# Mutating a minibinder against tRNA (guanine-N(7)-)-methyltransferase

The target is tRNA (guanine-N(7)-)-methyltransferase, an enzyme that methylates guanine in tRNA.

Target sequence: MIRQIRSFVRREGRLTTGQANALETLWPLWGLDFADPRLSELLAEPAPVTLEIGFGNGASLAAMAAARPDRRFIGIEVHRPGVGQLLQQIEQLSLTNIHILCHDAVEVLRESIPENSLDGVQIFFPDPWPKKRHHKRRLIQSEFIQLVCARLRPEGQIHLATDWQDYAQQMLAVLDAEPGLKNDAGRGCFSPRPEYRPLTKFEQRGQRLGHGVWDLMYTRAALT

Starting binder, 64 residues: MSREEKYRDLKKVFKKLPKNTRKAAERFLEEFRKKGPTASFRIRLRMLIRSFPRKLKHLKEEYL

Structure prediction before any mutation:
């Protein structure tokens, strides 16, 4: 199941000249090669770290990093144009607190991220696979959430957002059923959008929460 | 070498890099100046050496 997700998200997009240049000249500063096991060394340092999975064009991650220079951020994306866009934003905003992996997120979580090491995980607008026969391709399922939860420290948070109501209901059911997670808004409830997640175009027109975007916030239970 | 001496040495060496890489590396050096040789610094320096080995390979023994 999870291997099928890799095959559906690994797509070489066409690079603009600026993205190609960023991948050549800026990747050496902010990229992290998956084959190098030093991600665990990075995570052993005490400063708080948030992981974004599937950061797309990087706007959310760049904005968070700019707002919180005291925190560390790690972004995982398989789409090279998105990585190039984030590298450009790192330069434009003069950021120093982001690392990027261009690799399958399940493999990174399983192989490179120690248990109890992340302060936060955020996954915004994962592919909803709207046709019912494709729902098994959805990233947010019990096995994946168990993997993420094991990598969070106690009291670490998961933040999901989706614009597909059906997928939002699935996310709610999966995460409410996970014994190690507490729904911050109460069981069965969606959360308000926190300020660090950028508004979508529809949200910016003054529409209320629930007009096409659902946020979910969960906290890993404290030890005992 | 003191941290300030290492900072100045690295800044001189990084002037040999392409312009965009040099600008980004200099911001990375300011973090090193403030916080010292964190894991992030070592990882970034190692990746940079791999990308520009002819210009930077001597840094491996001195800083890693």
């Amino acid at each position: 199941m999870i291997r099928q997700i890799r095959s559906f998200v690994r797509r070489e997009g066409r690079l603009t000249t600026g993205q190609a240049n960023a991948l050549e000249t800026l990747w050496p500063l902010w990229g992290l090669d998956f084959a190098d096991p030093r991600l665990s060394e990075l995570l052993a340092e005490p400063a708080p770290v948030t992981l974004e999975i599937g950061f797309g064009n990087g706007a959310s991650l760049a904005a968070m990093a700019a707002a919180r220079p005291d925190r560390r951020f790690i972004g995982i994306e398989v789409h090279r144009p998105g990585v190039g866009q984030l590298l450009q934003q790192i330069e434009q905003l003069s950021l120093t607190n982001i690392h990027i992996l261009c690799h399958d997120a399940v493999e990174v979580l399983r192989e490179s991220i120690p248990e109890n090491s992340l302060d936060g995980v955020q996954i915004f607008f994962p592919d909803p696979w709207p046709k019912k026969r494709h729902h098994k391709r959805r990233l947010i399922q019990s096995e994946f959430i168990q993997l993420v939860c094991a990598r969070l420290r106690p009291e670490g948070q998961i933040h999901l957002a989706t614009d597909w109501q059906d997928y939002a209901q699935q996310m709610l059911a999966v995460l409410d059923a996970e014994p190690g997670l507490k729904n911050d808004a109460g069981r069965g409830c969606f959360s308000p959008r926190p300020e660090y997640r950028p508004l979508t175009k529809f949200e910016q027109r003054g529409q209320r929460l629930g007009h096409g975007v659902w946020d979910l916030m969960y906290t890993r239970a404290a030890l005992t | 070498m003191s941290r300030e001496e290492k900072y100045r040495d690295l800044k001189k060496v990084f002037k040999k890099l392409p312009k965009n890489t040099r600008k980004a590396a200099e911001r990375f050096l300011e973090e090193f100046r403030k916080k010292g040789p964190t894991a992030s610094f070592r990882i970034r320096l190692r990746m940079l050496i791999r990308s520009f080995p002819r210009k930077l390979k001597h840094l491996k023994e001195e800083y890693l």

The target site combines a helical surface around T25, P28, L29 and W30, a charged stretch from D36 to E45, and a segment from I90 to H99 that runs from helix through loop into strand. The binder meets it with helices 2 and 3.

All structures and outcomes here come from computed predictions, and no affinity has been measured. Each candidate is compared with the reference, the best design so far.

## Candidate 1: T21F

Binder T21, in helix 2, hydrogen-bonds to the backbone of target T25. T21F seems to diminish predicted affinity. The candidate has no reliable placement on the target, possibly because phenylalanine adds bulk and lacks the bonding hydroxyl.

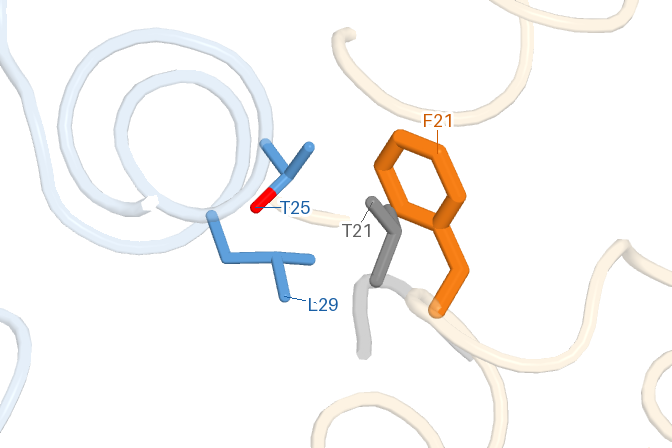
T21F beside target T25 and L29, with the old side chain gray, the new one orange and target residues blue. Each close-up shows one of several predicted models, with close polar atoms joined by dashes; a bond that most other predictions lack is treated as absent in the text.

## Candidate 2: R27N

Binder R27, in helix 2, hydrogen-bonds to the backbone of target I90 and L95, pairs with E91 and rests against S94. Our model suggests that R27N hinders recognition of the target. The binding geometry becomes uncertain, and asparagine is probably too short to span these partners.

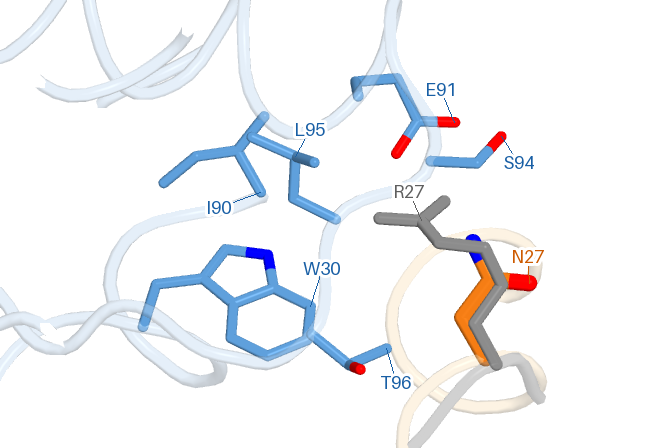
R27N overlaid on the reference pose, near target I90, E91, S94 and L95.

## Candidate 3: M47N

Binder M47, in helix 3, lies against target P28 and D33. Following M47N, the complex shows improved predicted binding. Asparagine keeps the P28 contact and hydrogen-bonds to the backbone of target G31, which may outweigh the salt bridge lost between binder R50 and target D36. Binder R27 also gains contact with target W30. This candidate becomes the reference.

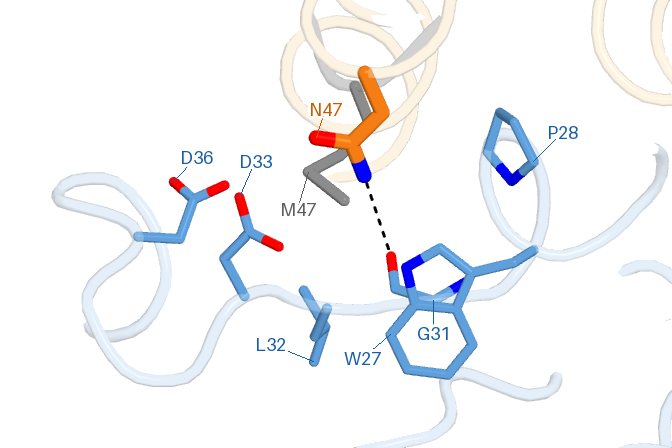
M47N with target P28, G31, D33 and D36.

## Candidate 4: T21F

In the updated reference, binder T21 still bonds to the backbone of target T25. Here T21F seems to diminish predicted affinity sharply. No dependable pose emerges, so N47 apparently cannot compensate for replacing the threonine.

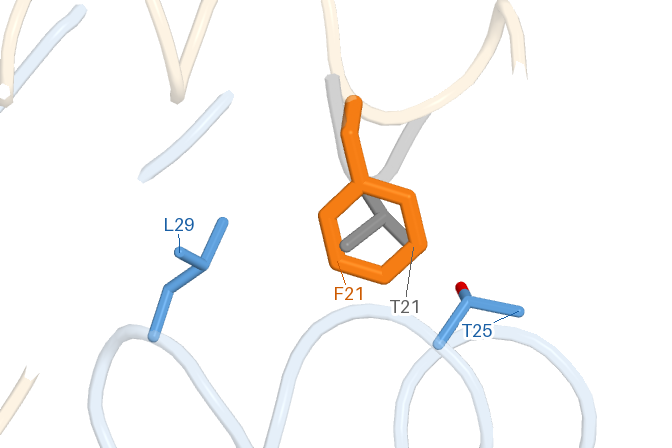
T21F near target T25 and L29.

## Candidate 5: F52D

Binder F52, in a loop, only grazes target P28. Our model suggests that F52D has little effect on recognition. Aspartate makes no lasting target contact, and the ring probably contributes little to begin with. The reference keeps F52.

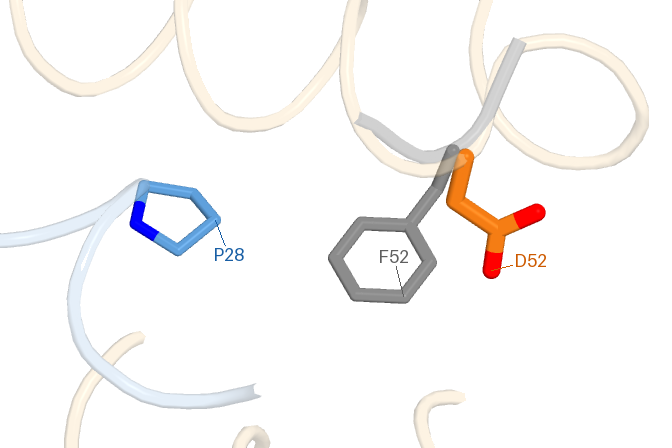
F52D beside target P28.

## Candidate 6: R46N

Binder R46, in helix 3, forms a salt bridge with target D36 but also lies against the like-charged R38. Following R46N, predicted binding is essentially unchanged. Asparagine still touches target R38, and losing an attraction and a repulsion together may roughly cancel. R46 stays.

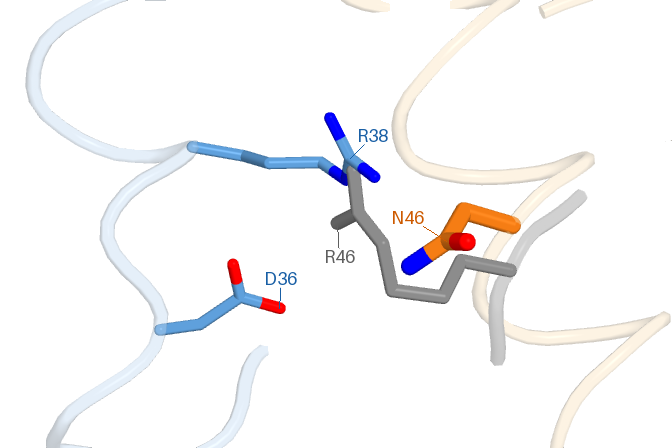
R46N with target D36 and R38.

## Candidate 7: E31I, N47L and R50F

Binder E31 touches target T96, binder N47 meets target P28 and G31, and binder R50 now pairs with target D33. Together, E31I, N47L and R50F seem to diminish predicted affinity greatly. The model cannot place this candidate reliably. Hydrophobic side chains cannot reproduce the hydrogen bond or salt bridge, though no single mutation can be blamed.

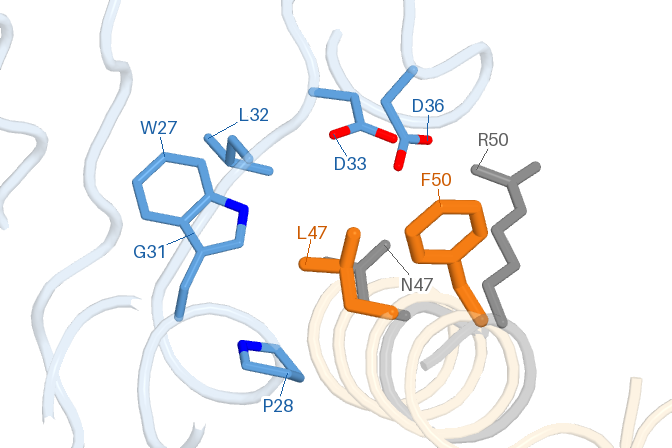
N47L and R50F overlaid on the reference pose, near target P28, G31, D33 and D36.

## Candidate 8: R44F

Binder R44, in helix 3, hydrogen-bonds to target H99 and the backbone of L29 and I98, while lying against L29, W30 and H99. Our model suggests that R44F severely hinders recognition. The pose is unresolved, plausibly because a ring offers surface but none of arginine's hydrogen-bond donors.

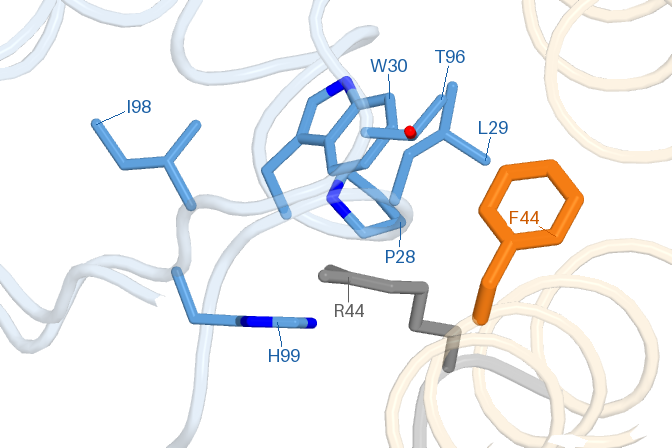
R44F among target L29, W30, I98 and H99.

## Candidate 9: A24K

Binder A24, in helix 2, sits against target L29 and W30. Following A24K, the complex shows strongly impaired predicted binding. No trustworthy arrangement is found, and a long, charged lysine likely fits poorly in this close hydrophobic contact.

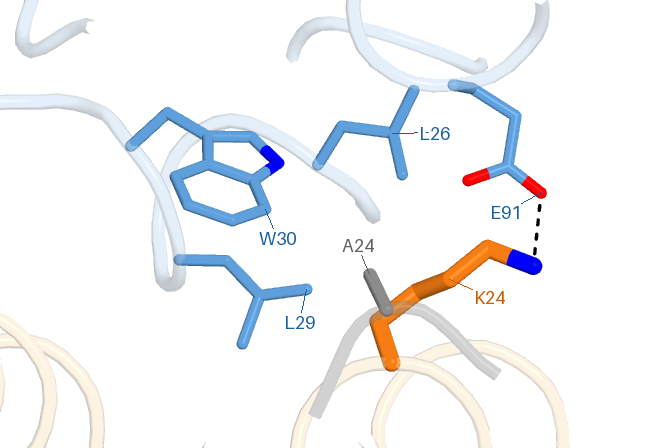
A24K near target L26, L29, W30 and E91.

## Candidate 10: V13A

Binder V13, in helix 1, has no persistent contact with the target. V13A seems to enhance predicted affinity. Alanine makes no such contact either, so the interface does not explain the gain, although alanine's preference for helices might help. This candidate becomes the reference.

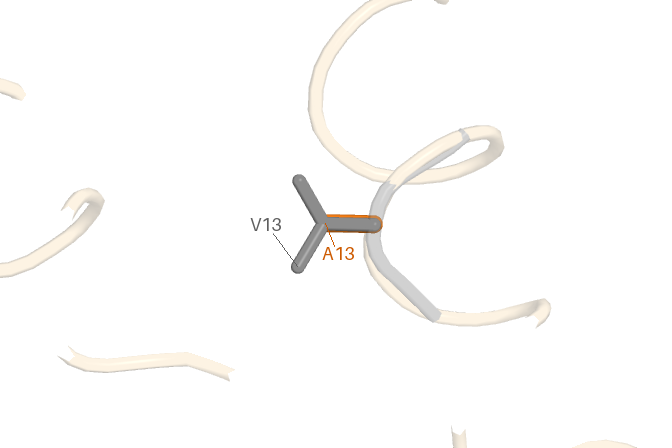
V13A, with no target residue close enough to draw.

## Candidate 11: T21S, R27K and N47F

Binder T21, R27 and N47 bond to the target backbone at T25, L95 and G31, respectively, and R27 also meets target W30, E91 and S94. Our model suggests that combining T21S, R27K and N47F greatly hinders recognition. The candidate lacks a credible pose. Serine and lysine preserve some of the original chemistry while phenylalanine does not, but their effects cannot be separated.

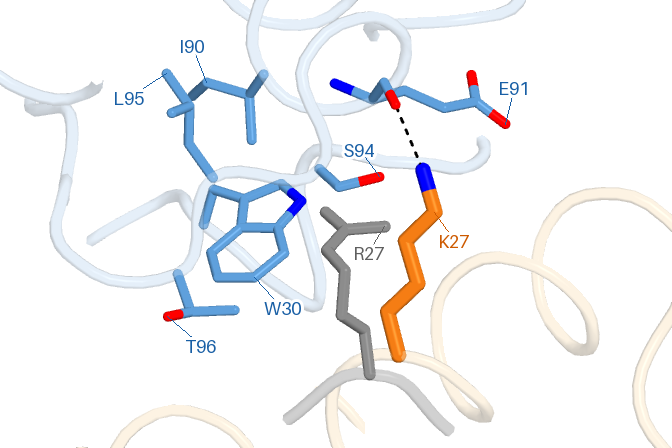
R27K near target W30, E91, S94 and L95.

## Candidate 12: L48M

Binder L48, in helix 3, contacts target L29. Following L48M, the complex shows impaired predicted binding. Methionine touches both target P28 and L29, but binder R46 loses its salt bridge to target D36. Since that bridge appears dispensable in R46N, the contacts leave the decline largely unexplained.

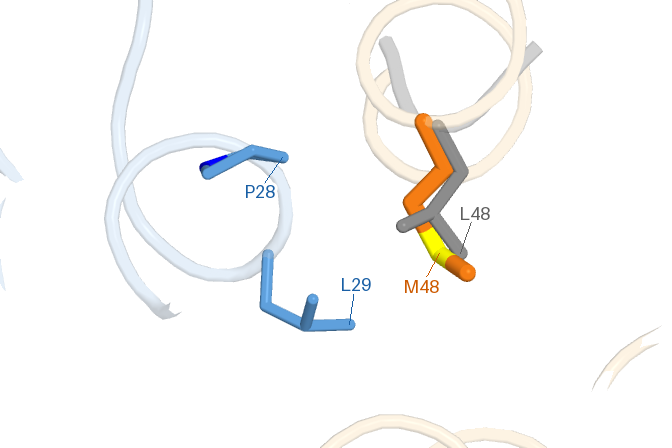
L48M beside target P28 and L29.

## Candidate 13: T21F

With A13 and N47 in place, binder T21 retains its bond to the backbone of target T25. T21F seems to diminish predicted affinity steeply. Placement is again unreliable, consistent with a need for a small hydrogen-bonding side chain.

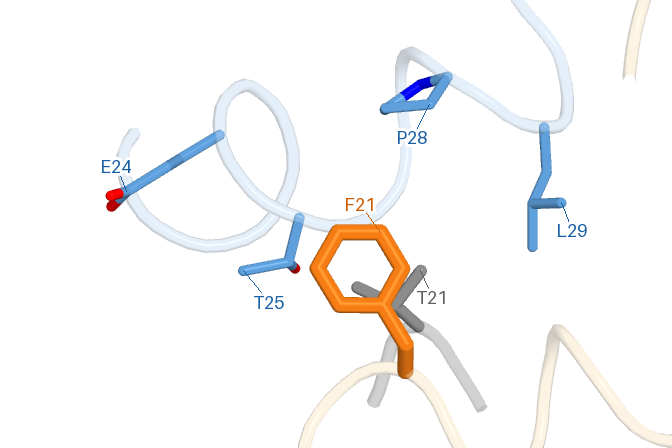
T21F with target E24, T25, P28 and L29.

## Candidate 14: E31Q

Binder E31, in helix 2, rests on target T96. Our model suggests that E31Q leaves recognition about the same. The similarly shaped glutamine keeps this contact, implying that the charge matters little. E31 stays.

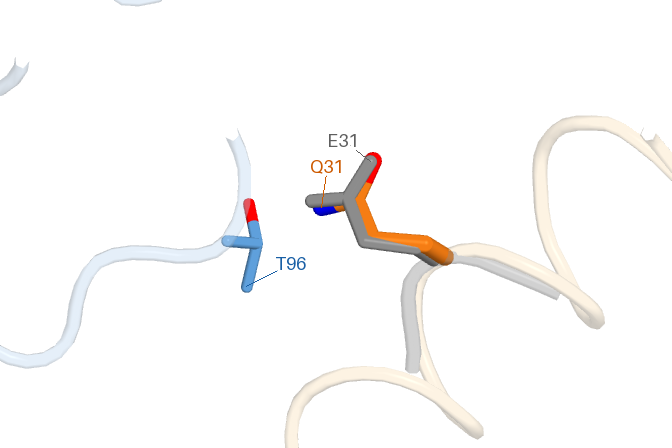
E31Q beside target T96.

## Candidate 15: S40G

Binder S40, in helix 3, hydrogen-bonds to target H99. Following S40G, predicted binding is greatly impaired. Glycine only brushes target L42, E45 and H99. Losing the hydroxyl is a likely cause, and glycine may also loosen the helix.

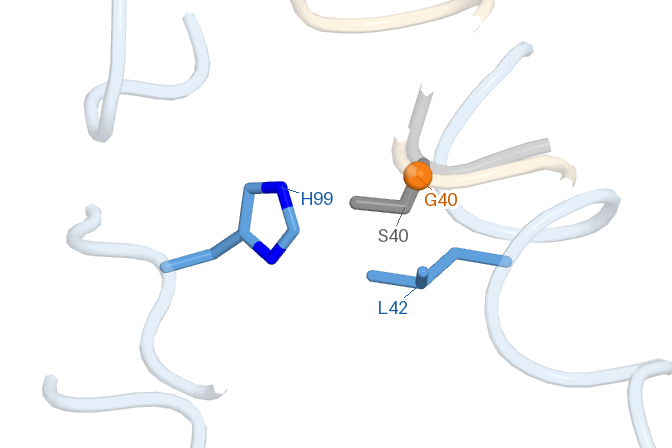
S40G near target L42 and H99.

## Candidate 16: N20R, F28L and A39T

In helix 2, binder N20 skims target N21, T25 and L26, and binder F28 contacts target L29. In helix 3, binder A39 touches target E41 and L42, and its backbone bonds to E45. Together, N20R, F28L and A39T seem to enhance predicted affinity.

Binder R20 hydrogen-bonds to target N21, lies along A22, T25 and L26, and forms a salt bridge with E91, which binder R27 gives up. Binder L28 still meets target L29, while binder T39 adds side-chain hydrogen bonds to target E41 and E45. The added polar contacts may explain the gain, but no mutation is isolated. All three enter the reference.

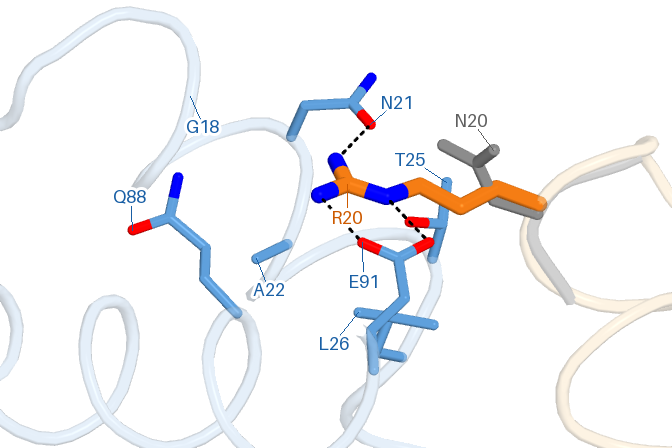
N20R with target N21, A22, T25, L26 and E91.

## Candidate 17: T21F, R50K and S51A

Binder T21 bonds to the backbone of target T25, binder R50 now has no stable target partner, and binder S51 contacts target P28. Our model suggests that T21F, R50K and S51A together strongly hinder recognition.

Binder F21 lies against target E24 and T25 without the hydrogen bond, and binder R20 loses its bond to target N21. Binder K50 pairs with target D33, while binder A51 hardly reaches target P28. Its earlier results make T21F the likeliest cause, though the others may contribute.

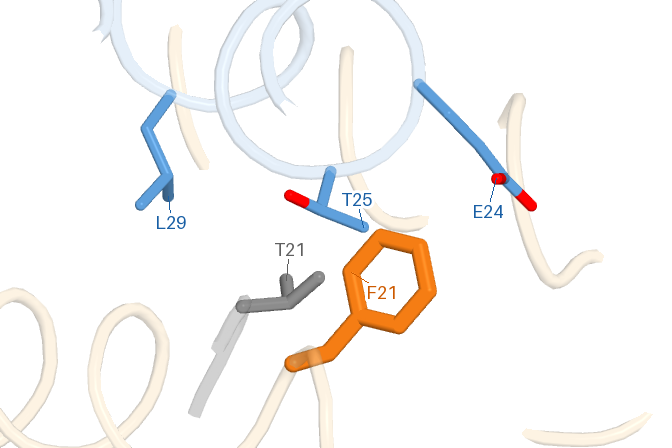
T21F near target E24, T25 and L29.

## Candidate 18: I43Y

Binder I43, in helix 3, nestles among target L32, D36, R38 and L42. Following I43Y, the complex shows greatly impaired predicted binding. Tyrosine gains hydrogen bonds to target D36 and the backbone of D33 but loses L42, and binder T39 loses its bond to target E41. The larger ring may disturb a fit that new bonds cannot restore.

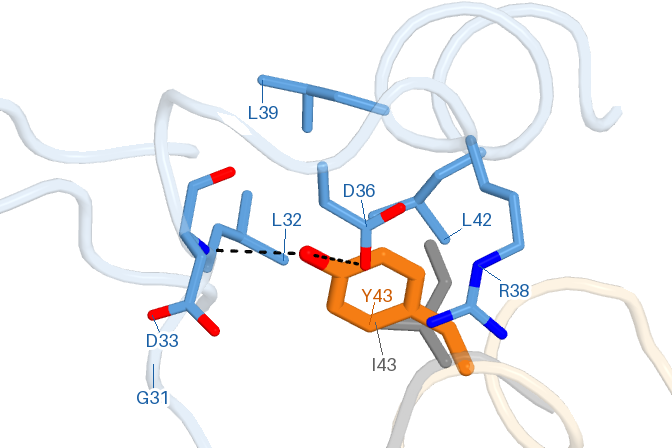
I43Y among target L32, D33, D36, R38 and L42.

## The resulting design

Candidate 16 is the overall best, carrying V13A, N20R, F28L, A39T and M47N. Its predicted binding is far better than the starting binder's, and its interface is modelled with confidence.

Final sequence: MSREEKYRDLKKAFKKLPKRTRKAAERLLEEFRKKGPTTSFRIRLRNLIRSFPRKLKHLKEEYL

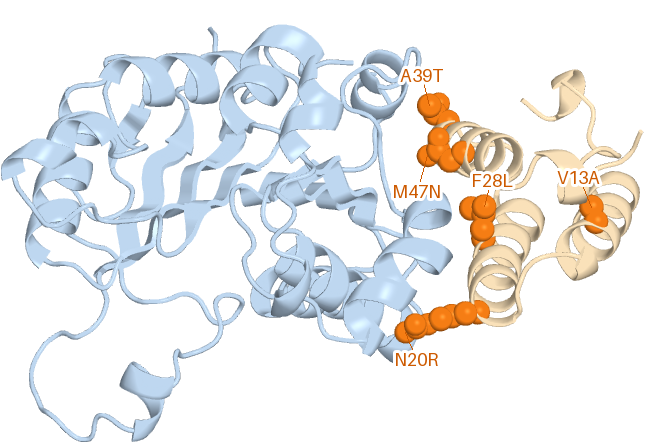
The final complex, with the target pale blue, the binder pale orange and side chains that differ from the start as orange spheres.

## What this target wants from a binder

The predictions favor polar side chains that reach the target's backbone: binder T21 at target T25, long arginines at binder positions 27 and 44 for the segment from L95 to I98, and binder N47 at target G31. They also favor the hydroxyl of binder S40 facing target H99. Binder R20 and T39 supply partners for target E91, E41 and E45, though their support comes only from a combined change with F28L.

At hydrophobic contacts, the predictions favor binder A24 and L48 against target L29, and binder I43 between target L32 and L42. Away from the interface, alanine is preferred to valine at binder position 13. Binder positions 31, 46 and 52 tolerate the single substitutions tried.

The changes to avoid in the binder are aromatic rings at 21, 43 or 44, lysine at 24, asparagine at 27, glycine at 40 and methionine at 48. Extra contacts alone do not ensure better predicted binding when the existing fit is disturbed.